# Antibody substitutions at the interface with ribosomal protein bL28

The target is large ribosomal subunit protein bL28 from Orientia tsutsugamushi.

Target sequence: MSRVCELTGVSVQSGHNVSHSQRKTKRKFLPNLQNVSLFSDSLKKAFKFKVVARAIRTLDKVGGLDCYLLSASDKILSKFAIEVKKIIKNNGSKSS

Starting antibody Fv, numbered sequentially along each chain: VH: EVQLVESGGGLVQPGGSLRLSCAASGFDVYYNRIHWVRQAPGKGLEWVASIHLFYDDTYYADSVKGRFTISADTSKNTAYLQMNSLRAEDTAVYYCARQGVYGELAYWGQGTLVTVSS VL: DIQMTQSPSSLSASVGDRVTITCRASQSIDDLLAWYQQKPGKAPKLLIYSATGLQSGVPSRFSGSRSGTDFTLTISSLQPEDFATYYCQQYGAYPDTFGQGTKVEIK

Backbone model:
């Protein structure tokens, strides 16, 4: 059964691919999903997501959950991530 | 590599002013919340202020509200703490820190000492 | 404001001991709590985020747990480099607040 990262859409699989290869491959591990509480600065509230470790590094680089969600395509986000994005957008549109 | 370097600490008389700087590298201060946290000699940690330029918000501890102003300059990738009407109880090492993705204080500078004494 | 009551204020322990430090929040903060280690003359270092998440590069002998508004940092087998002061910090509401600190000393 594959599981999908809520923020990147990446599938996570368990596999035995190494047992069939006679040559070294660059791929060592399939990433696992982690349950994490990611902080929304604009809402001062955390939301729980299942994500791959790569997503955490991406969030750190782009400045956190809000900035990531506002720039990400809805096509790669989970339904929950899309709902959080909407909450963040509504909060920002109230300012001014 | 994320780095934060504080500067501007020193000796100042009560009622005086001082501006601290927090030079950042490895990230944009525009997109990342910066905090100031202080520690009086031999005492615990006290949160002071935070700023997020993208959201255009600032927050202050009650102990400094009205006297301290946090700001940042994206062209220099630097945050500041303007401290006015200084008191003896403001004597502390002042740290700047960058908020991480979990809301925690993930990255810290080395601190700069502010001494308020006559 | 949310008060963080940290205990004990100090403790003495030997290398290899199991050490437990607690923080209690005066109000619900969900899991929005971090633990920091500080050695003399140095900045605090993040150990635990979100009450239970182990920061990258932090040894697995450190762990965090939560029961309601009670939070615990555990060092399963104390090492020489673990003698330091430890702080909890809530970040669920402004102003962010720290516990008073726990100094872990060599016995």
């Amino acid at each position: 059964m594959s599981r999908v990262c809520e923020l990147t859409g990446v599938s996570v699989q368990s596999g035995h691919n190494v047992s069939h290869s006679q040559r070294k491959t660059k791929r060592k591990f399939l990433p696992n999903l982690q349950n994490v509480s990611l902080f929304s600065d604009s809402l001062k509230k955390a939301f729980k997501f299942k994500v791959v470790a790569r997503a955490i590094r991406t969030l750190d680089k782009v400045g956190g959950l809000d900035c990531y969600l506002l720039s990400a395509s809805d096509k790669i986000l989970s339904k929950f991530a899309i709902e959080v994005k909407k909450i963040i957008k509504n909060n920002g549109s109230k300012s001014s | 590599e994320v780095q934060l370097v504080e500067s501007g600490g020193g000796l100042v008389q009560p009622g005086g002013s001082l501006r601290l700087s927090c030079a950042a590298s490895g990230f944009d201060v525009y997109y990342n919340r910066i905090h100031w946290v202080r520690q009086a000699p031999g005492k615990g940690l006290e949160w002071v202020a935070s700023i997020h330029l993208f959201y255009d918000d600032t927050y202050y501890a009650d102990s400094v509200k009205g006297r301290f102003t946090i700001s940042a300059d994206t062209s220099k990738n630097t945050a500041y703490l303007q401290m006015n009407s200084l008191r003896a109880e403001d004597t502390a090492v002042y740290y700047c820190a960058r908020q991480g993705v979990y809301g925690e204080l993930a990255y810290w500078g080395q601190g700069t000492l502010v001494t308020v004494s006559s | 404001d949310i008060q963080m009551t940290q205990s004990p204020s100090s403790l003495s322990a030997s290398v290899g001991d199991r050490v437990t430090i607690t923080c209690r929040a005066s109000q619900s903060i969900d899991d929005l709590l971090a633990w920091y280690q500080q050695k003399p003359g140095k900045a605090p270092k993040l150990l635990i985020y979100s009450a239970t998440g182990l920061q990258s590069g932090v040894p697995s002998r450190f762990s965090g747990s939560r029961s309601g508004t009670d939070f615990t940092l555990t060092i399963s087998s104390l090492q020489p480099e673990d003698f330091a002061t430890y702080y909890c910090q809530q970040y669920g509401a402004y102003p962010d607040t720290f516990g008073q600190g726990t100094k872990v000393e060599i016995k």

All structures and outcomes described here are computational predictions, not measurements.

## VH Val101Tyr

VH Val101, in CDR-H3, rests against target Leu38, Leu59 and Asp60 and forms a backbone-to-backbone hydrogen bond with target Phe39. With tyrosine here, the variant ranks far below the starting design, and its binding mode is uncertain. The aromatic ring is probably too large for the space valine occupies.

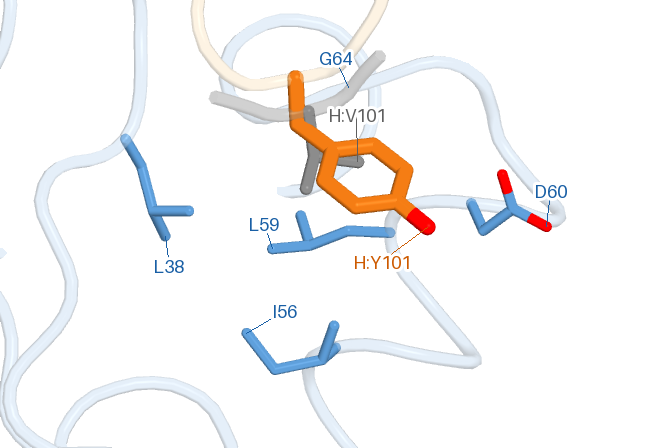
VH Val101Tyr, with the old side chain in gray, the new one in orange, and target Leu38, Ile56, Leu59 and Asp60 in blue. These views use one predicted model apiece and draw its polar contacts as dashes; the discussion ignores those that don't recur across predictions.

## VH Gly103Asp

VH Gly103, also in CDR-H3, only grazes target Phe39. Aspartate is predicted to be severely damaging. No reliable complex emerges, perhaps because there is little room for a side chain.

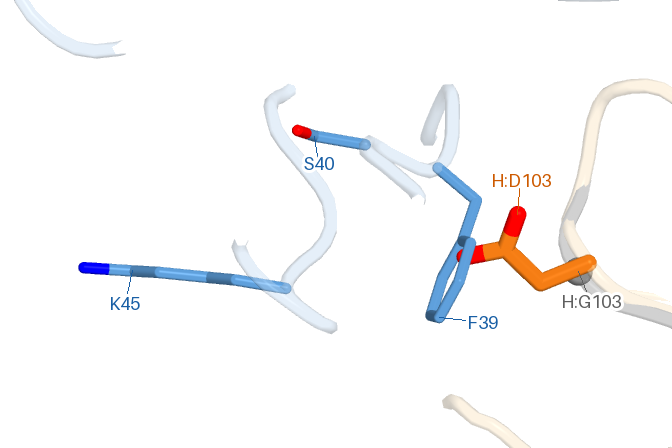
VH Gly103Asp, superimposed on the earlier design's pose, with target Phe39, Ser40 and Lys45.

## VL Tyr94Ser

In CDR-L3, VL Tyr94 lies against target Lys44. The serine variant ranks higher and becomes the working design. Serine makes no persistent target contact, and Lys44 loses its bonds to VL Asp96 and the VL Tyr91 backbone. Meanwhile, VL Asp31 gains a salt bridge with target Lys48, and VL Leu32 meets target Ala46. The benefit may therefore be indirect, with the smaller residue letting CDR-L1 settle against the target.

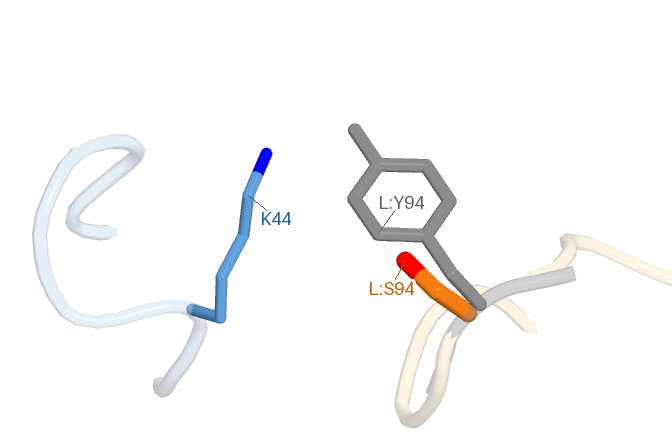
VL Tyr94Ser with target Lys44.

## VH Val101His

Histidine replaces VH Val101, which still contacts target Leu59, Asp60 and the Phe39 backbone. The calculation strongly disfavors the substitution and cannot place the antibody with confidence. As with tyrosine, a rigid ring seems a poor fit.

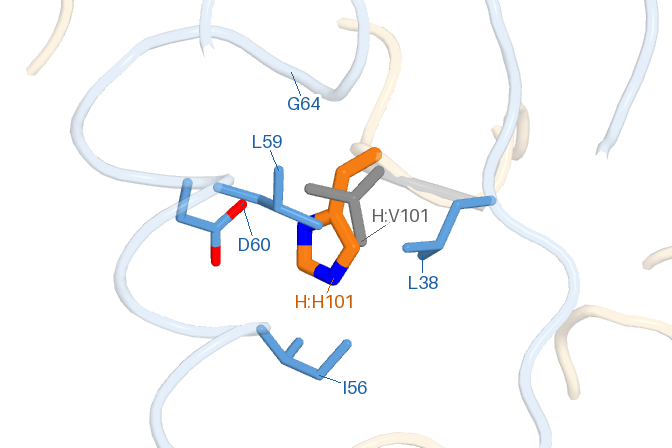
VH Val101His with target Leu38, Ile56, Leu59 and Asp60.

## VL Tyr49His

The framework residue VL Tyr49 has no lasting contact with the target. Histidine is predicted to be tolerated, without a gain, and is not carried forward. It does not engage the target either, which probably explains the indifference.

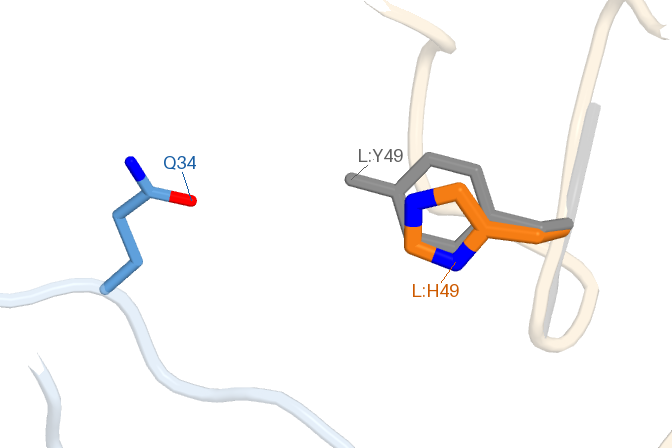
VL Tyr49His with target Gln34.

## VL Ser50Tyr

VL Ser50, in CDR-L2, brushes target Ser37. Tyrosine gives a poorer predicted binder. Its ring packs against target Ser37 and Ala46, but the losses elsewhere include the VL Asp31 hydrogen bond to Ser37 and the VH Tyr102 contact with target Val36. The added bulk appears to displace more useful interactions than it supplies.

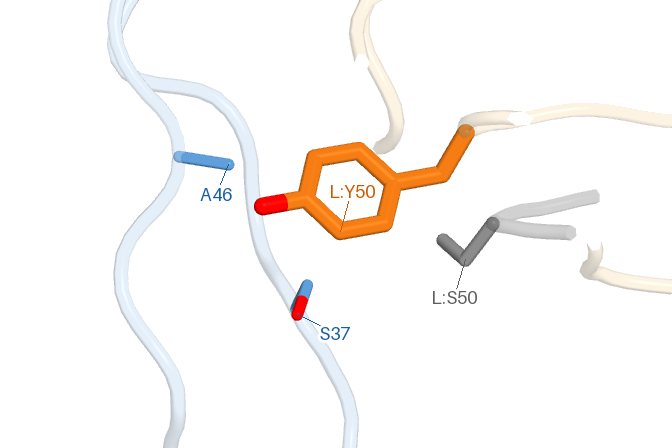
VL Ser50Tyr with target Ser37 and Ala46.

## VH Gly103Phe

Phenylalanine replaces VH Gly103 at its marginal contact with target Phe39. The variant ranks far lower and has no dependable binding mode. Since this residue is uncharged, crowding is a likelier common cause here than charge alone.

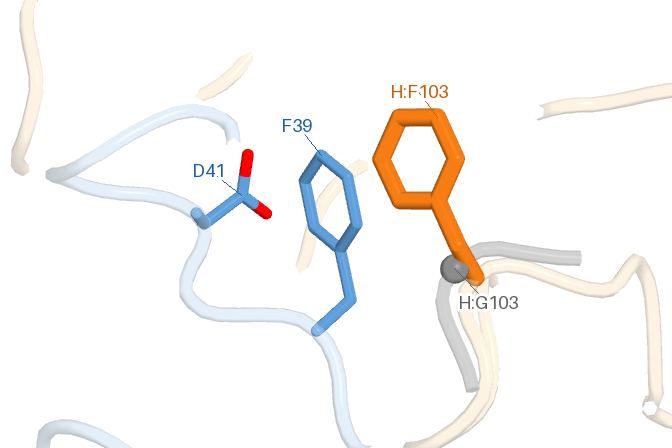
VH Gly103Phe with target Phe39 and Asp41.

## VH Gly103Leu

The same glycine, at the edge of target Phe39, becomes leucine. This is predicted to weaken binding greatly. Leucine contacts target Phe39 and Asp41, but the antibody moves, and VH Val101 loses both its backbone bond to Phe39 and its packing on target Asp60. Glycine probably permits a close approach that all the larger residues tried obstruct.

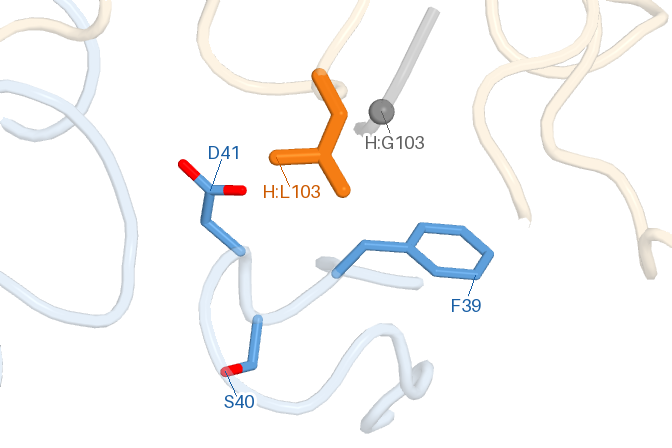
VH Gly103Leu with target Phe39, Ser40 and Asp41.

## VH Tyr107Phe

VH Tyr107, in CDR-H3, hydrogen-bonds to target Asp60. Phenylalanine ranks lower. Lacking the hydroxyl, it retains only a glancing contact with Asp60, suggesting that the hydrogen bond matters.

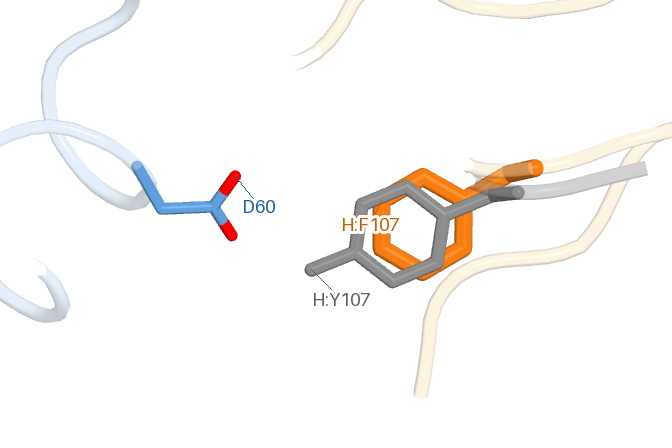
VH Tyr107Phe with target Asp60.

## VL Asp31His

VL Asp31, in CDR-L1, hydrogen-bonds to target Ser37 and pairs with target Lys48. Histidine is predicted to be damaging. It keeps the hydrogen bond and packs on Ser37, so the missing salt bridge is the likely cost.

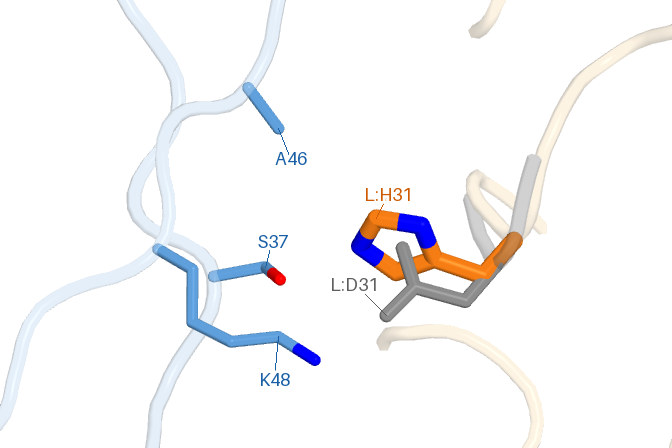
VL Asp31His with target Ser37, Ala46 and Lys48.

## VH Tyr59Trp

In the working design, VH Tyr59 of CDR-H2 leans on target Lys44. Tryptophan is disfavored by the calculation. It finds no stable target contact and, among other changes, VL Asp96 regains its salt bridge with Lys44 while VL Asp31 loses its own with target Lys48. The larger ring may be unable to take tyrosine's place.

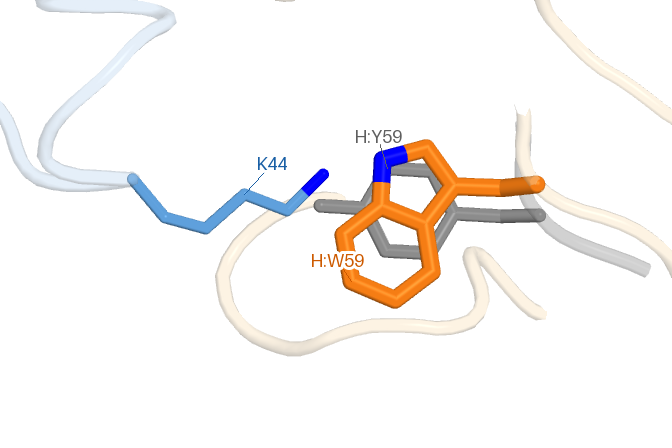
VH Tyr59Trp with target Lys44.

## VH Arg98Lys

VH Arg98, at the base of CDR-H3, forms a salt bridge with target Asp60. The lysine variant is a poorer predicted binder. The bridge survives, but contacts elsewhere rearrange as they do with VH Tyr59Trp. Positive charge alone appears insufficient, and arginine's reach or hydrogen-bonding geometry may matter.

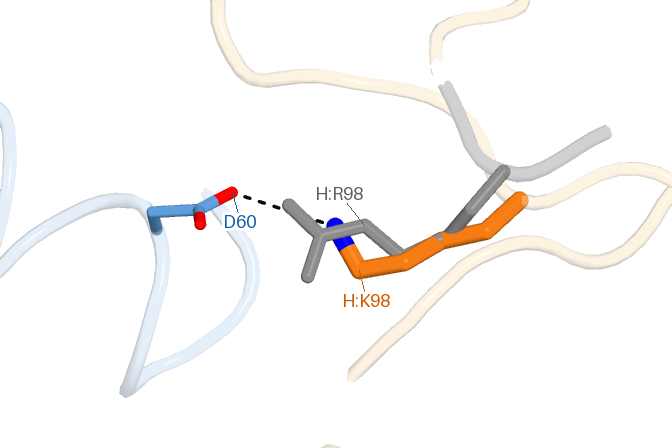
VH Arg98Lys with target Asp60.

## VH Arg33Glu

VH Arg33, in CDR-H1, packs and forms a salt bridge with target Asp41, while lying near the similarly charged target Lys44. Glutamate is predicted to weaken binding sharply. It pairs with Lys44 but brings negative charge beside Asp41, and the antibody changes position. Complementing Asp41 seems much the more important role.

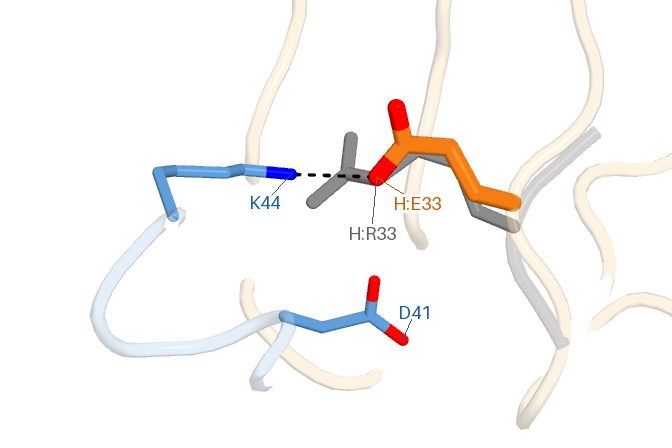
VH Arg33Glu with target Asp41 and Lys44.

## VH Tyr55Trp

VH Tyr55, in CDR-H2, touches target Asp41, Ser42 and Asp66, hydrogen-bonding to the last. Tryptophan is predicted to be advantageous and joins VL Tyr94Ser in the working design. It gives up Asp41, preserves the other interactions and reaches target Leu70, Ile88 and Gly92, while VH Phe54 also meets Leu70. The indole probably helps by covering hydrophobic helical surface while still donating a hydrogen bond.

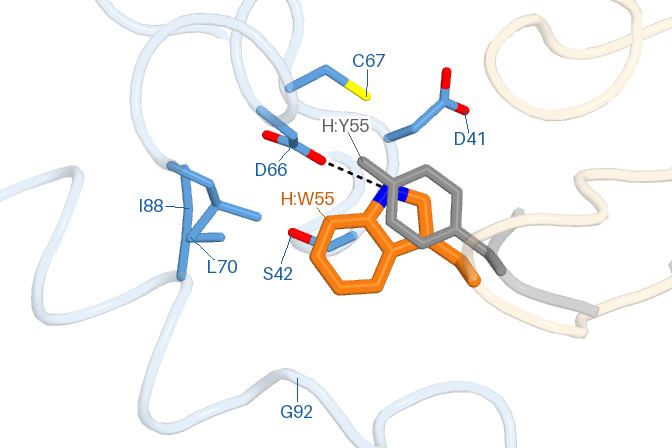
VH Tyr55Trp with target Ser42, Asp66, Leu70, Ile88 and Gly92.

## VH Val101Glu

Glutamate replaces VH Val101 amid target Leu38, Leu59 and Asp60, beside the Phe39 backbone. The variant ranks far lower, with no well-defined complex. A longer, charged side chain plausibly suits neither the leucines nor the nearby aspartate.

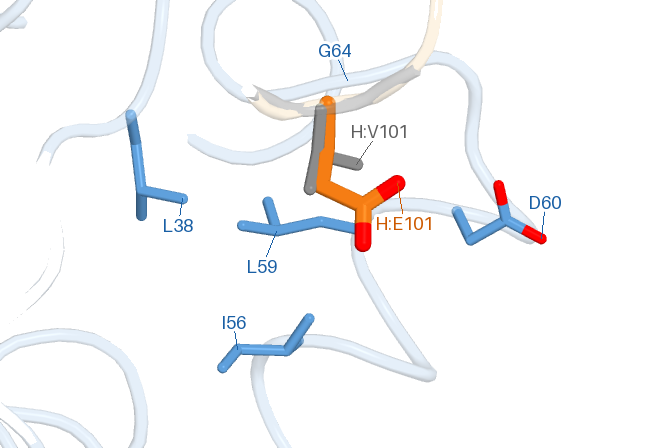
VH Val101Glu with target Leu38, Ile56, Leu59 and Asp60.

## VL Asp96Tyr

VL Asp96, in CDR-L3, currently lacks a consistent target contact. Tyrosine leaves the ranking essentially unchanged and is not retained. It likewise finds no steady partner, and new contacts elsewhere, VH Trp55 with target Asp41 and VH Asp57 with target Lys44, bring no evident net gain.

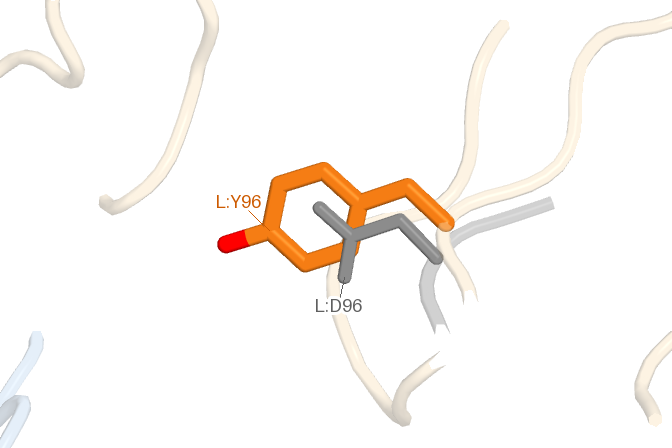
VL Asp96Tyr, with no target residue near enough to be drawn.

## VH Tyr31Gln

VH Tyr31, in CDR-H1, sits against target Cys67. Glutamine ranks about equally, so the working design keeps tyrosine. The new residue maintains that contact and hydrogen-bonds to the backbone of target Val62, suggesting that an aromatic ring is dispensable here.

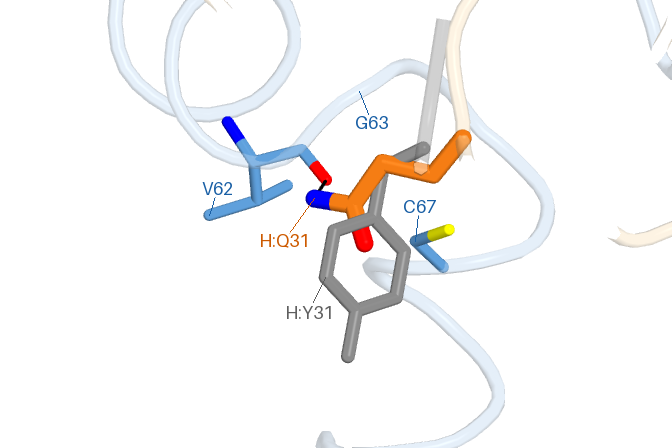
VH Tyr31Gln with target Val62, Gly63 and Cys67.

## VH Asp57His

VH Asp57, in CDR-H2, makes no sustained contact with the target. Histidine is favored by the calculation and is kept. It only skims target Ser42 and Ser93, but VH Gln99 and VL Tyr91 now pack on target Phe39. Target Lys44 pairs with VL Asp96 again and is no longer close to VH Arg33, although VH Tyr102 loses target Ile56. Removing a competing negative charge may let Lys44 adopt a better position.

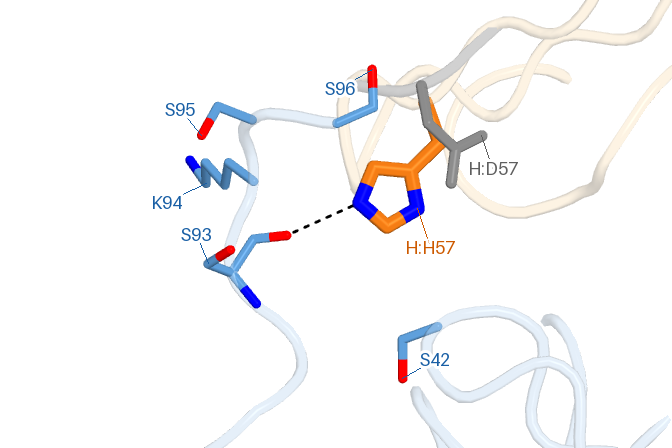
VH Asp57His with target Ser42, Ser93 and Lys94.

## VL Tyr94Ser + VH Tyr55Trp + VH Asp57His

The best design combines these three substitutions. It ranks far above the starting design, and its interface is predicted with confidence.

Final sequence: VH: EVQLVESGGGLVQPGGSLRLSCAASGFDVYYNRIHWVRQAPGKGLEWVASIHLFWDHTYYADSVKGRFTISADTSKNTAYLQMNSLRAEDTAVYYCARQGVYGELAYWGQGTLVTVSS VL: DIQMTQSPSSLSASVGDRVTITCRASQSIDDLLAWYQQKPGKAPKLLIYSATGLQSGVPSRFSGSRSGTDFTLTISSLQPEDFATYYCQQYGASPDTFGQGTKVEIK

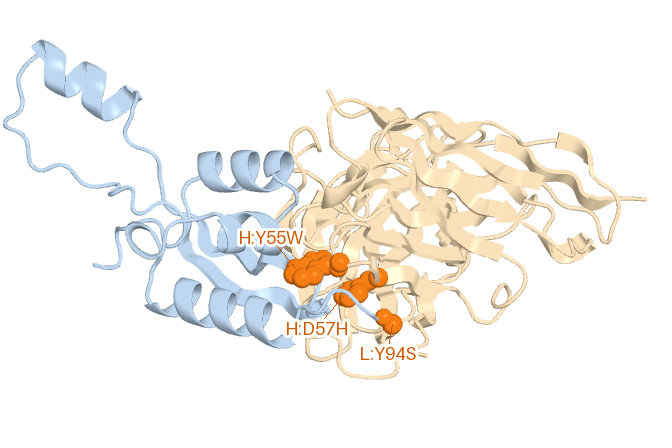
The whole final complex, with the target in pale blue, the antibody in pale orange and the substituted side chains as orange spheres.

The predictions favor a closely fitting CDR-H3. VH Val101 supplies a compact hydrophobic side chain against target Leu38 and Leu59, along with a backbone bond to target Phe39, and VH Gly103 appears to leave room for that approach. The target's acidic residues call for positive charges and hydrogen-bond donors: VH Arg33 and VH Gln99 at Asp41, and VH Arg98 and VH Tyr107 at Asp60.

Around this core, the calculation prefers a large aromatic donor, VH Trp55, against target Asp66, Leu70 and Ile88. It also prefers aspartate to histidine at VL position 31, beside target Ser37. Serine at VL position 94 and histidine at VH position 57 seem to help indirectly.

The changes to avoid, according to these predictions, are added bulk or charge at VH positions 101 and 103, negative charge facing target Asp41, larger side chains at VL position 50 or VH position 59, and even conservative replacements of the arginine and tyrosine that hold target Asp60.